Biochemist: The target is a DUF2380 domain-containing protein from Methylocystis bryophila: MEEQLRKACQCVALILALSTVAMRADALEPISITVLDFDYSDSSGEPQDQKAIHEARLGEFAERIRAALAGSGAYRVVAAACPATPCSAKAFAPEELFVIARRAGAKLMLFGGLHKMSTLVQWGRVELIDVDENRLLDDRHLTFRGDDEQAWRRAADYVSQKLIKQAEAKEPRQ

The starting binder is a nanobody, numbered sequentially along its chain: QVQLVESGGGLVQAGGSLRLSCAASGSVRKFYISGWYRQAPGKQRELVAAILKDGVRIYADSVKGRFTLSRDNAKNTVYLQMNSLKPEDTAVYYCNVYSEREYWGQGTQVTVSS

Structure prediction before any mutation:
Amino acid sequence: MEEQLRKACQCVALILALSTVAMRADALEPISITVLDFDYSDSSGEPQDQKAIHEARLGEFAERIRAALAGSGAYRVVAAACPATPCSAKAFAPEELFVIARRAGAKLMLFGGLHKMSTLVQWGRVELIDVDENRLLDDRHLTFRGDDEQAWRRAADYVSQKLIKQAEAKEPRQ
Amino acid sequence: QVQLVESGGGLVQAGGSLRLSCAASGSVRKFYISGWYRQAPGKQRELVAAILKDGVRIYADSVKGRFTLSRDNAKNTVYLQMNSLKPEDTAVYYCNVYSEREYWGQGTQVTVSS
């Protein structure tokens, strides 16, 4: 105990060296993540058939998140090999999704869904899972106004920005 | 296993007030999104009001300033205070709640007479 205090008092230069090593260690590797397909539901009661438009936007929503995470340098996006499309939480049991994520080599799994309440307001739920520990790391609800291409892009950007900030602010899992 | 029980509907004169309640029974964890829809005969269902997880409240333009949505988390209950009622507010009102999944009430009739 006193031996550790003596060594701590002896070296200002050692403190500076430890600081630089610690900062290098924090930037070692991007975290592998698989971004699954998202689910969609619509309780608005609007009469027009919007299924094909929403399916296309949902695909673009997922791809925009994948591209943003890959471009950030904080994540390595890995593709999931699924036996069916969509590769989503509604289509597969949770146990199956974990197997798919592990097979892809992902440490993290992102999935969720969007929901239309009306043309004025939609919401989504996005869950981030630690695949190895089977642990929910983040359960994020988002809302956005409008049901057009720009509104869906802003929603994807919001999710991506939160994930990138989370990786940059939190401890690197090593 | 969650049931939503709506109450507070009825007949009221134009300009009057009603307070709708929606209480969840059973084991419900947490309301993430909750609100009210309404549907008048021959019309499409519309969102009236919603309260989001962060507490933000959204109202249809037709009810802004007249209706107030509130939530009592201890009682798992959502309230819709309806003031300055108009005949156009006549509809069946449905409670809608999102927790682990979506739940709907059976509906309560609100009738506003001239």

Structural biologist: All the structures and binding changes we discuss are computed predictions, not observations.

Biochemist: Which word fits the binding of the nanobody's I58E mutant: stronger or weaker?

Structural biologist: Weaker, by prediction. Ile58 in CDR2 only grazes the target's Val121 and Arg145. The glutamate version cannot be placed reliably, so the cause is unclear and the starting design remains our baseline.

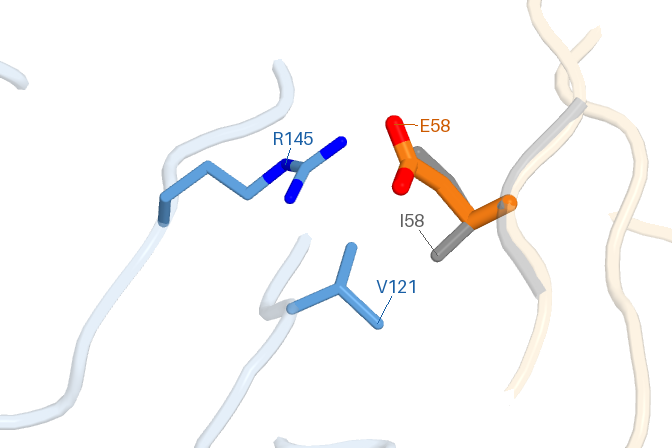
I58E beside target Val121 and Arg145, with the old side chain gray, the new one orange and target residues blue. Each close-up shows one of several predicted models, with close polar atoms joined by dashes; the text follows the consensus of the predictions, so the two can differ.

Biochemist: If the binder carries Y98Q, does binding strengthen?

Structural biologist: Yes, it is predicted to. In CDR3, Tyr98 rests against target Trp123. Glutamine keeps that contact, reaches Met117 and hydrogen-bonds to His115 and Trp123, while binder Glu102 gains bonds to target Ser43 and His115. A slimmer side chain may fit better here. This becomes the baseline.

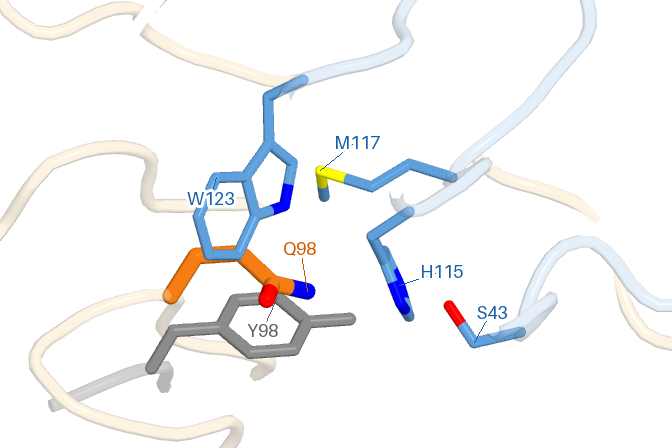
Y98Q with target Ser43, His115, Met117 and Trp123.

Biochemist: How does E100Y affect recognition of the target?

Structural biologist: Predicted recognition suffers badly. Glu100 in CDR3 brushes target Arg125, and with tyrosine no dependable binding arrangement emerges. That slight contact explains little, and the baseline stands.

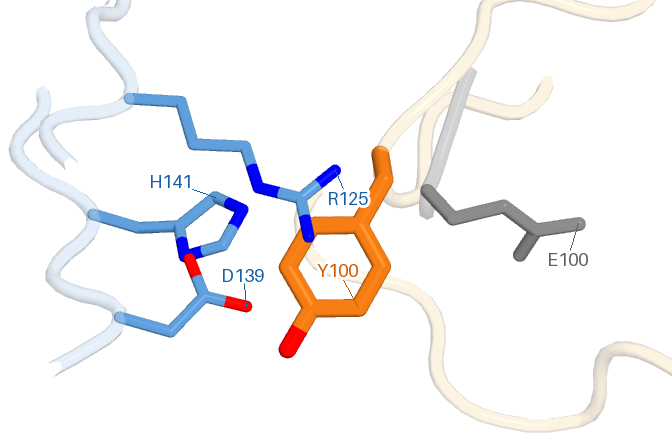
E100Y with target Arg125, Asp139 and His141.

Biochemist: Is binding stronger or weaker with L52R?

Structural biologist: Much weaker, as modelled. Leu52 in CDR2 lies against target Thr143. The longer, charged arginine leaves the binder's placement uncertain, with no contacts to interpret, so leucine stays.

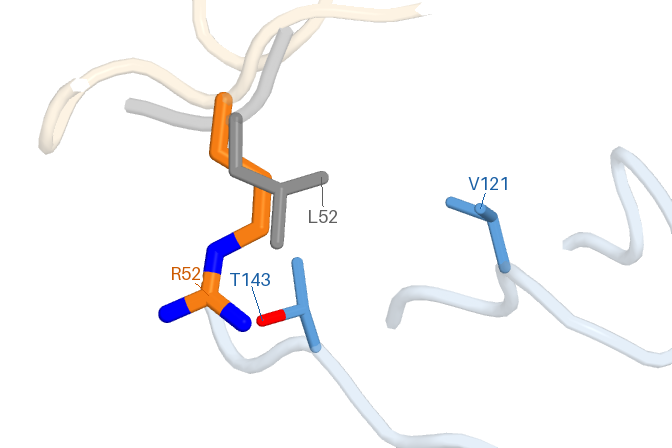
L52R with target Val121 and Thr143.

Biochemist: Would Y32F tighten binding?

Structural biologist: Yes, computed binding improves. Tyr32 in CDR1 contacts target His141, whereas phenylalanine also meets Trp123 and Thr143. Losing the hydroxyl may let the ring settle more fully onto these strands. The baseline now carries Y98Q and Y32F.

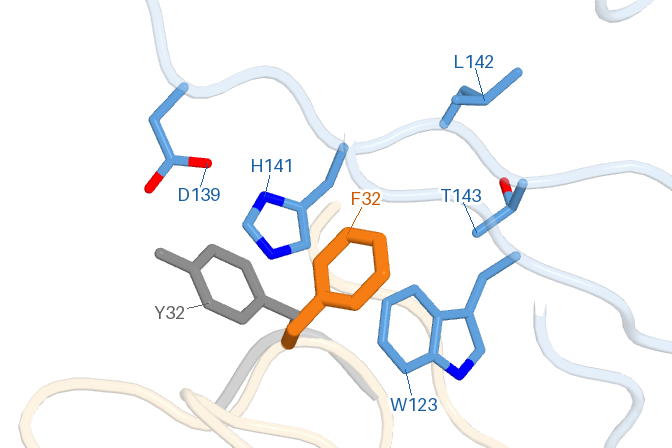
Y32F with target Trp123, His141 and Thr143.

Biochemist: What does E100Y do to recognition on this baseline?

Structural biologist: It suffers greatly in the prediction. Glu100's backbone hydrogen-bonds to target Arg125; tyrosine instead lies against Arg125 and Glu127, bonding to the latter. The binder shifts and gains some contacts, but its Tyr37 loses target Met117 and its Phe32 loses Thr143. Those losses may outweigh the gains, and the mutation is dropped.

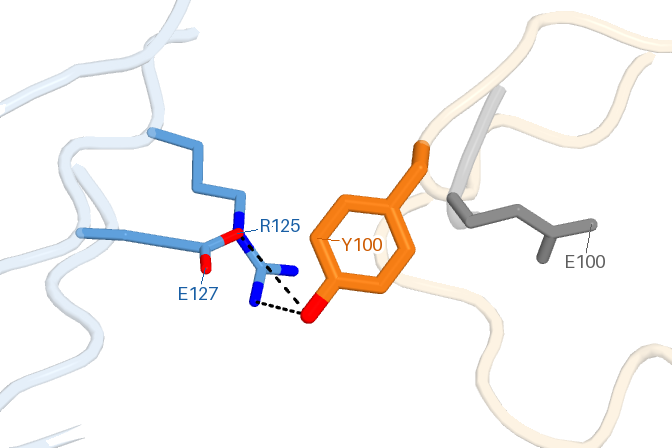
E100Y with target Arg125 and Glu127.

Biochemist: Take L52R with Q98W: stronger or weaker?

Structural biologist: Far weaker, by prediction. Binder Leu52 skims target Val121 and Thr143, while Gln98 contacts target Met117 and bonds to Trp123. The mutant has no trustworthy placement. Two bulkier side chains might crowd the interface, but neither can be blamed individually, and neither is kept.

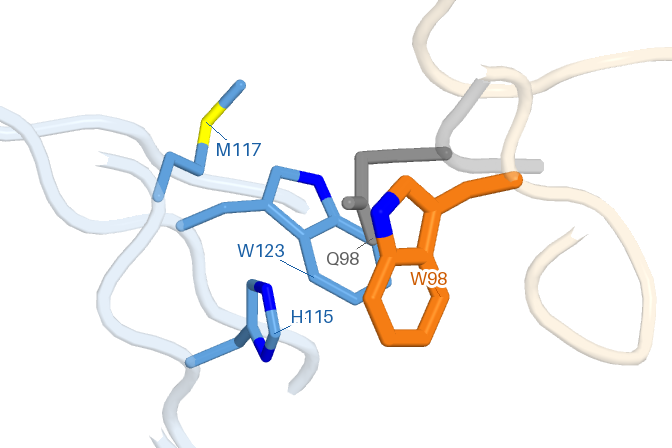
Q98W with target His115, Met117 and Trp123.

Biochemist: If the binder carries L52R and E100Y, does it bind more strongly?

Structural biologist: Yes, far more strongly in the model. The binder repositions. Where Leu52 hardly reached the target, Arg52 lies along its Trp123 and His141 and hydrogen-bonds to Thr143 and the Leu142 backbone. Tyr100 trades the backbone bond to target Arg125 for packing against Ala89, Lys90, Phe111, Gly112, Gly113 and Glu127, with a hydrogen bond to Glu127. The glycines plausibly leave room for its ring. Binder Phe32 moves onto target His115 and Arg125.

E100Y alone loses on the same baseline, as L52R does on the previous one, so the two probably support the new orientation together. Both join the baseline.

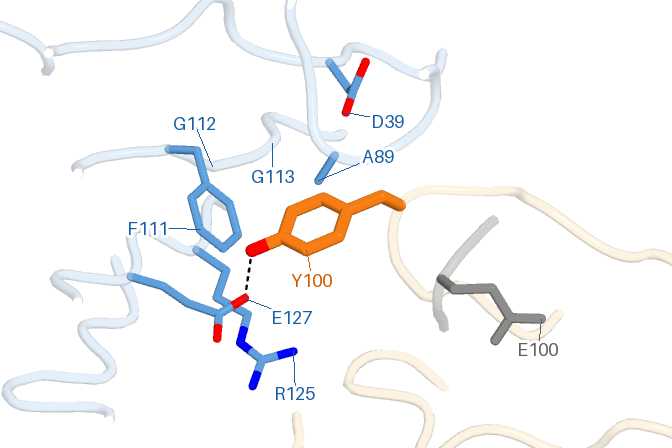
E100Y with target Ala89, Phe111, Gly112, Gly113, Arg125 and Glu127.

Biochemist: Can you explain the effect of F31I with S99N on recognition?

Structural biologist: Predicted recognition is essentially unchanged. Position 31 in CDR1 makes no lasting contact either way, and in CDR3 asparagine loses only serine's glancing touch on target His115. Both seem peripheral, and the baseline stays.

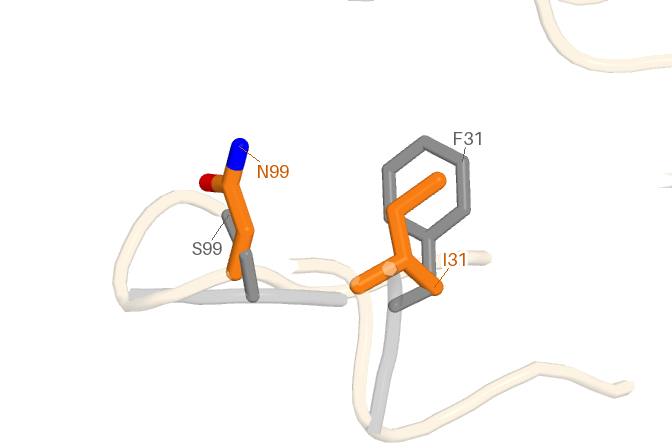
F31I and S99N on the binder.

Biochemist: Stronger or weaker for K53I?

Structural biologist: Much weaker, as computed. Lys53 in CDR2 forms a salt bridge with target Asp139 and contacts His141, though it sits near the positive Arg125. Isoleucine keeps only the His141 contact, and binder Arg45 loses its bond to target Ser43. The salt bridge seems worth more than relief from repulsion, so lysine stays.

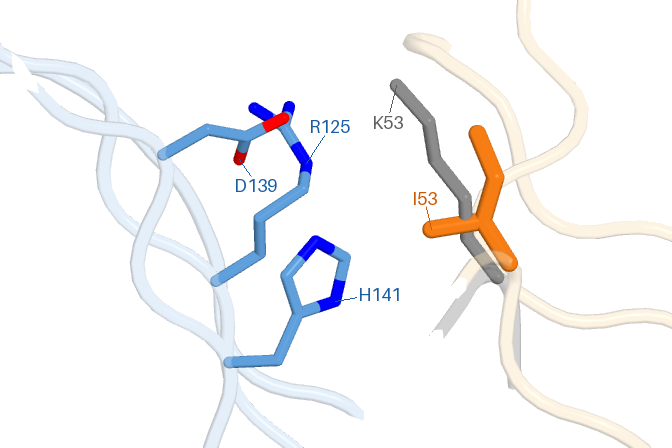
K53I with target Arg125, Asp139 and His141.

Biochemist: Would R52M strengthen binding?

Structural biologist: No, it is expected to weaken sharply. Methionine packs against target Trp123 and Thr143, but loses arginine's His141 contact and its hydrogen bonds to Leu142 and Thr143. A long nonpolar chain appears insufficient in this orientation. Arginine remains.

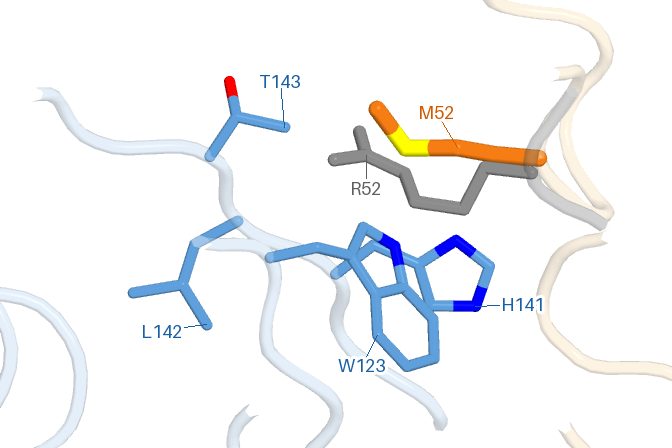
R52M with target Trp123, His141, Leu142 and Thr143.

Biochemist: I wonder how F32H affects recognition.

Structural biologist: Modelled recognition falls steeply. Phe32 touches target His115 and Arg125; histidine keeps Arg125 but exchanges His115 for Trp123, and binder Ile33 also loses His115. Considering tyrosine too, this position seems to prefer a nonpolar ring. Phenylalanine stays.

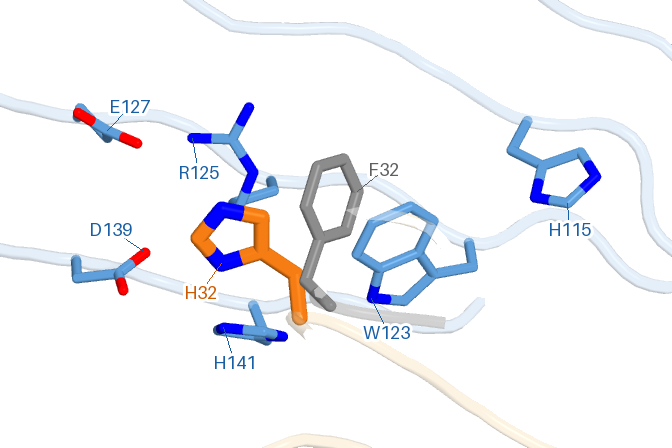
F32H with target His115, Trp123 and Arg125.

Biochemist: Which way does binding go with Y100N?

Structural biologist: It is predicted to be far weaker. Binder Tyr100 covers the patch around target Gly112 and bonds to Glu127, whereas the asparagine mutant finds no convincing placement. Its short amide probably cannot fill that space, so tyrosine is retained.

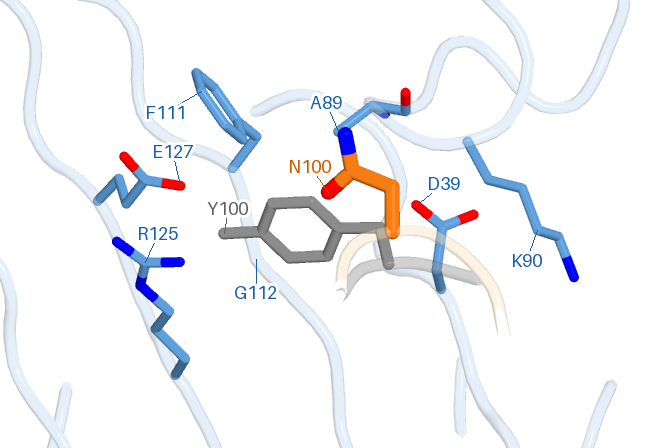
Y100N with target Ala89, Lys90, Phe111, Gly112 and Glu127.

Biochemist: Does I33L make binding stronger?

Structural biologist: No, computed binding weakens greatly. Ile33 in CDR1 contacts target His115, Met117 and Trp123. Leucine keeps the last two, but both it and binder Phe32 lose His115. The side chains are equal in size, so branching probably matters. Isoleucine stays.

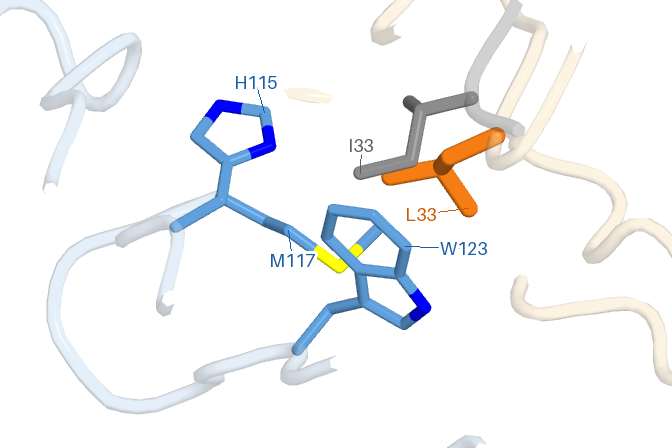
I33L with target His115, Met117 and Trp123.

Biochemist: What happens to recognition with Q98A?

Structural biologist: It looks about the same in the prediction. Gln98 now hydrogen-bonds to target Ser41, Ser43 and His115, while alanine scarcely reaches His115. Binder Phe32 gains contacts with target Trp123, Gly124 and His141, which may compensate, or the bonds may offer little over bonding to water. The baseline keeps glutamine.

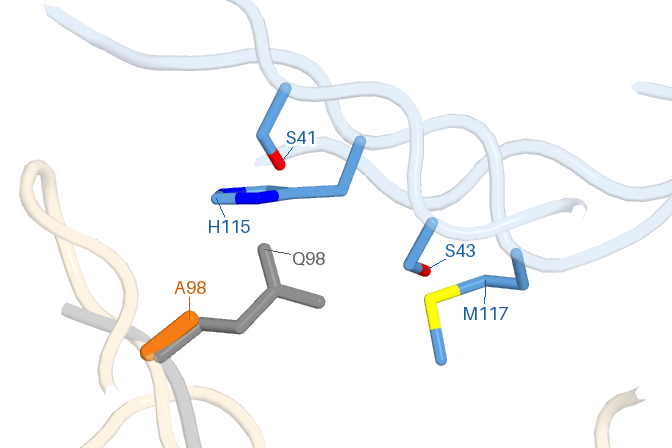
Q98A with target Ser41, Ser43, His115 and Met117.

Biochemist: And I51L with R52K: stronger or weaker?

Structural biologist: Far weaker, as modelled. In CDR2, either residue at 51 only grazes target Trp123, and lysine reproduces arginine's packing and hydrogen bonds. Binder Tyr100 loses target Lys90, but the contacts hardly explain so large a drop. Neither mutation can be singled out, and both are discarded.

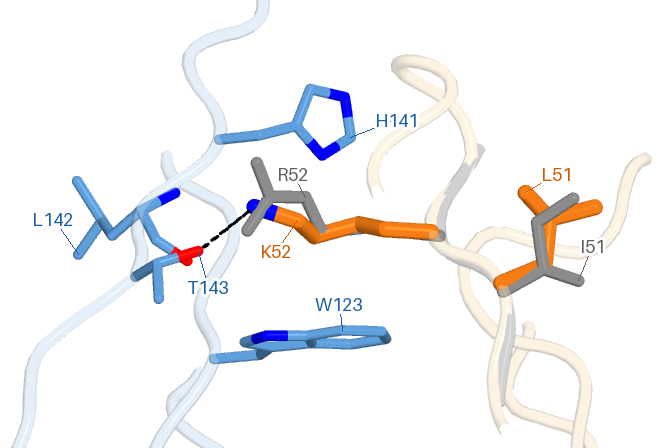
I51L and R52K with target Trp123, His141, Leu142 and Thr143.

Biochemist: Which design comes out best overall?

Structural biologist: The one carrying Y32F, L52R, Y98Q and E100Y, predicted to bind far better than the start, with a confidently modelled interface: QVQLVESGGGLVQAGGSLRLSCAASGSVRKFFISGWYRQAPGKQRELVAAIRKDGVRIYADSVKGRFTLSRDNAKNTVYLQMNSLKPEDTAVYYCNVQSYREYWGQGTQVTVSS

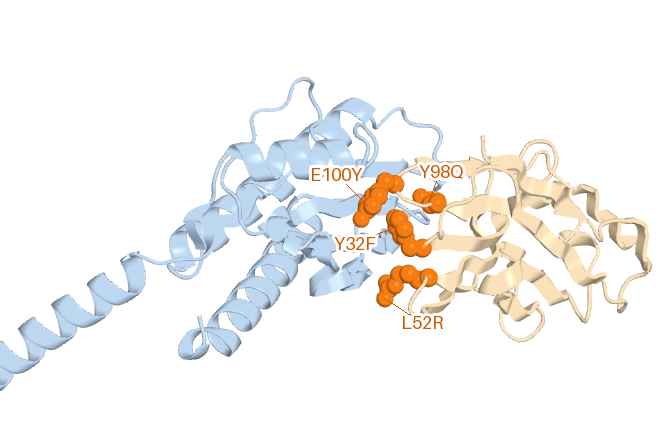
The final complex, with the target pale blue, the binder pale orange and mutated side chains as orange spheres.

Biochemist: What does this target want from a binder?

Structural biologist: The predictions favor Arg52 and Tyr100 as a pair: a long hydrogen-bond donor reaching target Leu142 and Thr143, and an aromatic ring covering Gly112 and Gly113 while bonding to Glu127. They also favor nonpolar Phe32 and beta-branched Ile33 against target His115, and positive Lys53 beside target Asp139. Framework Tyr37, Arg45 and Leu47 contact the target loops around Ser43 and Met117, though no mutation tests them.

Binder position 98 accepts glutamine or alanine, and 31 and 99 appear tolerant. The predictions argue against introducing only half of the pair, making 52 or 53 nonpolar, putting a polar ring at 32 or shrinking 100. Even swaps that look conservative, such as I33L or I51L with R52K, carry large predicted costs.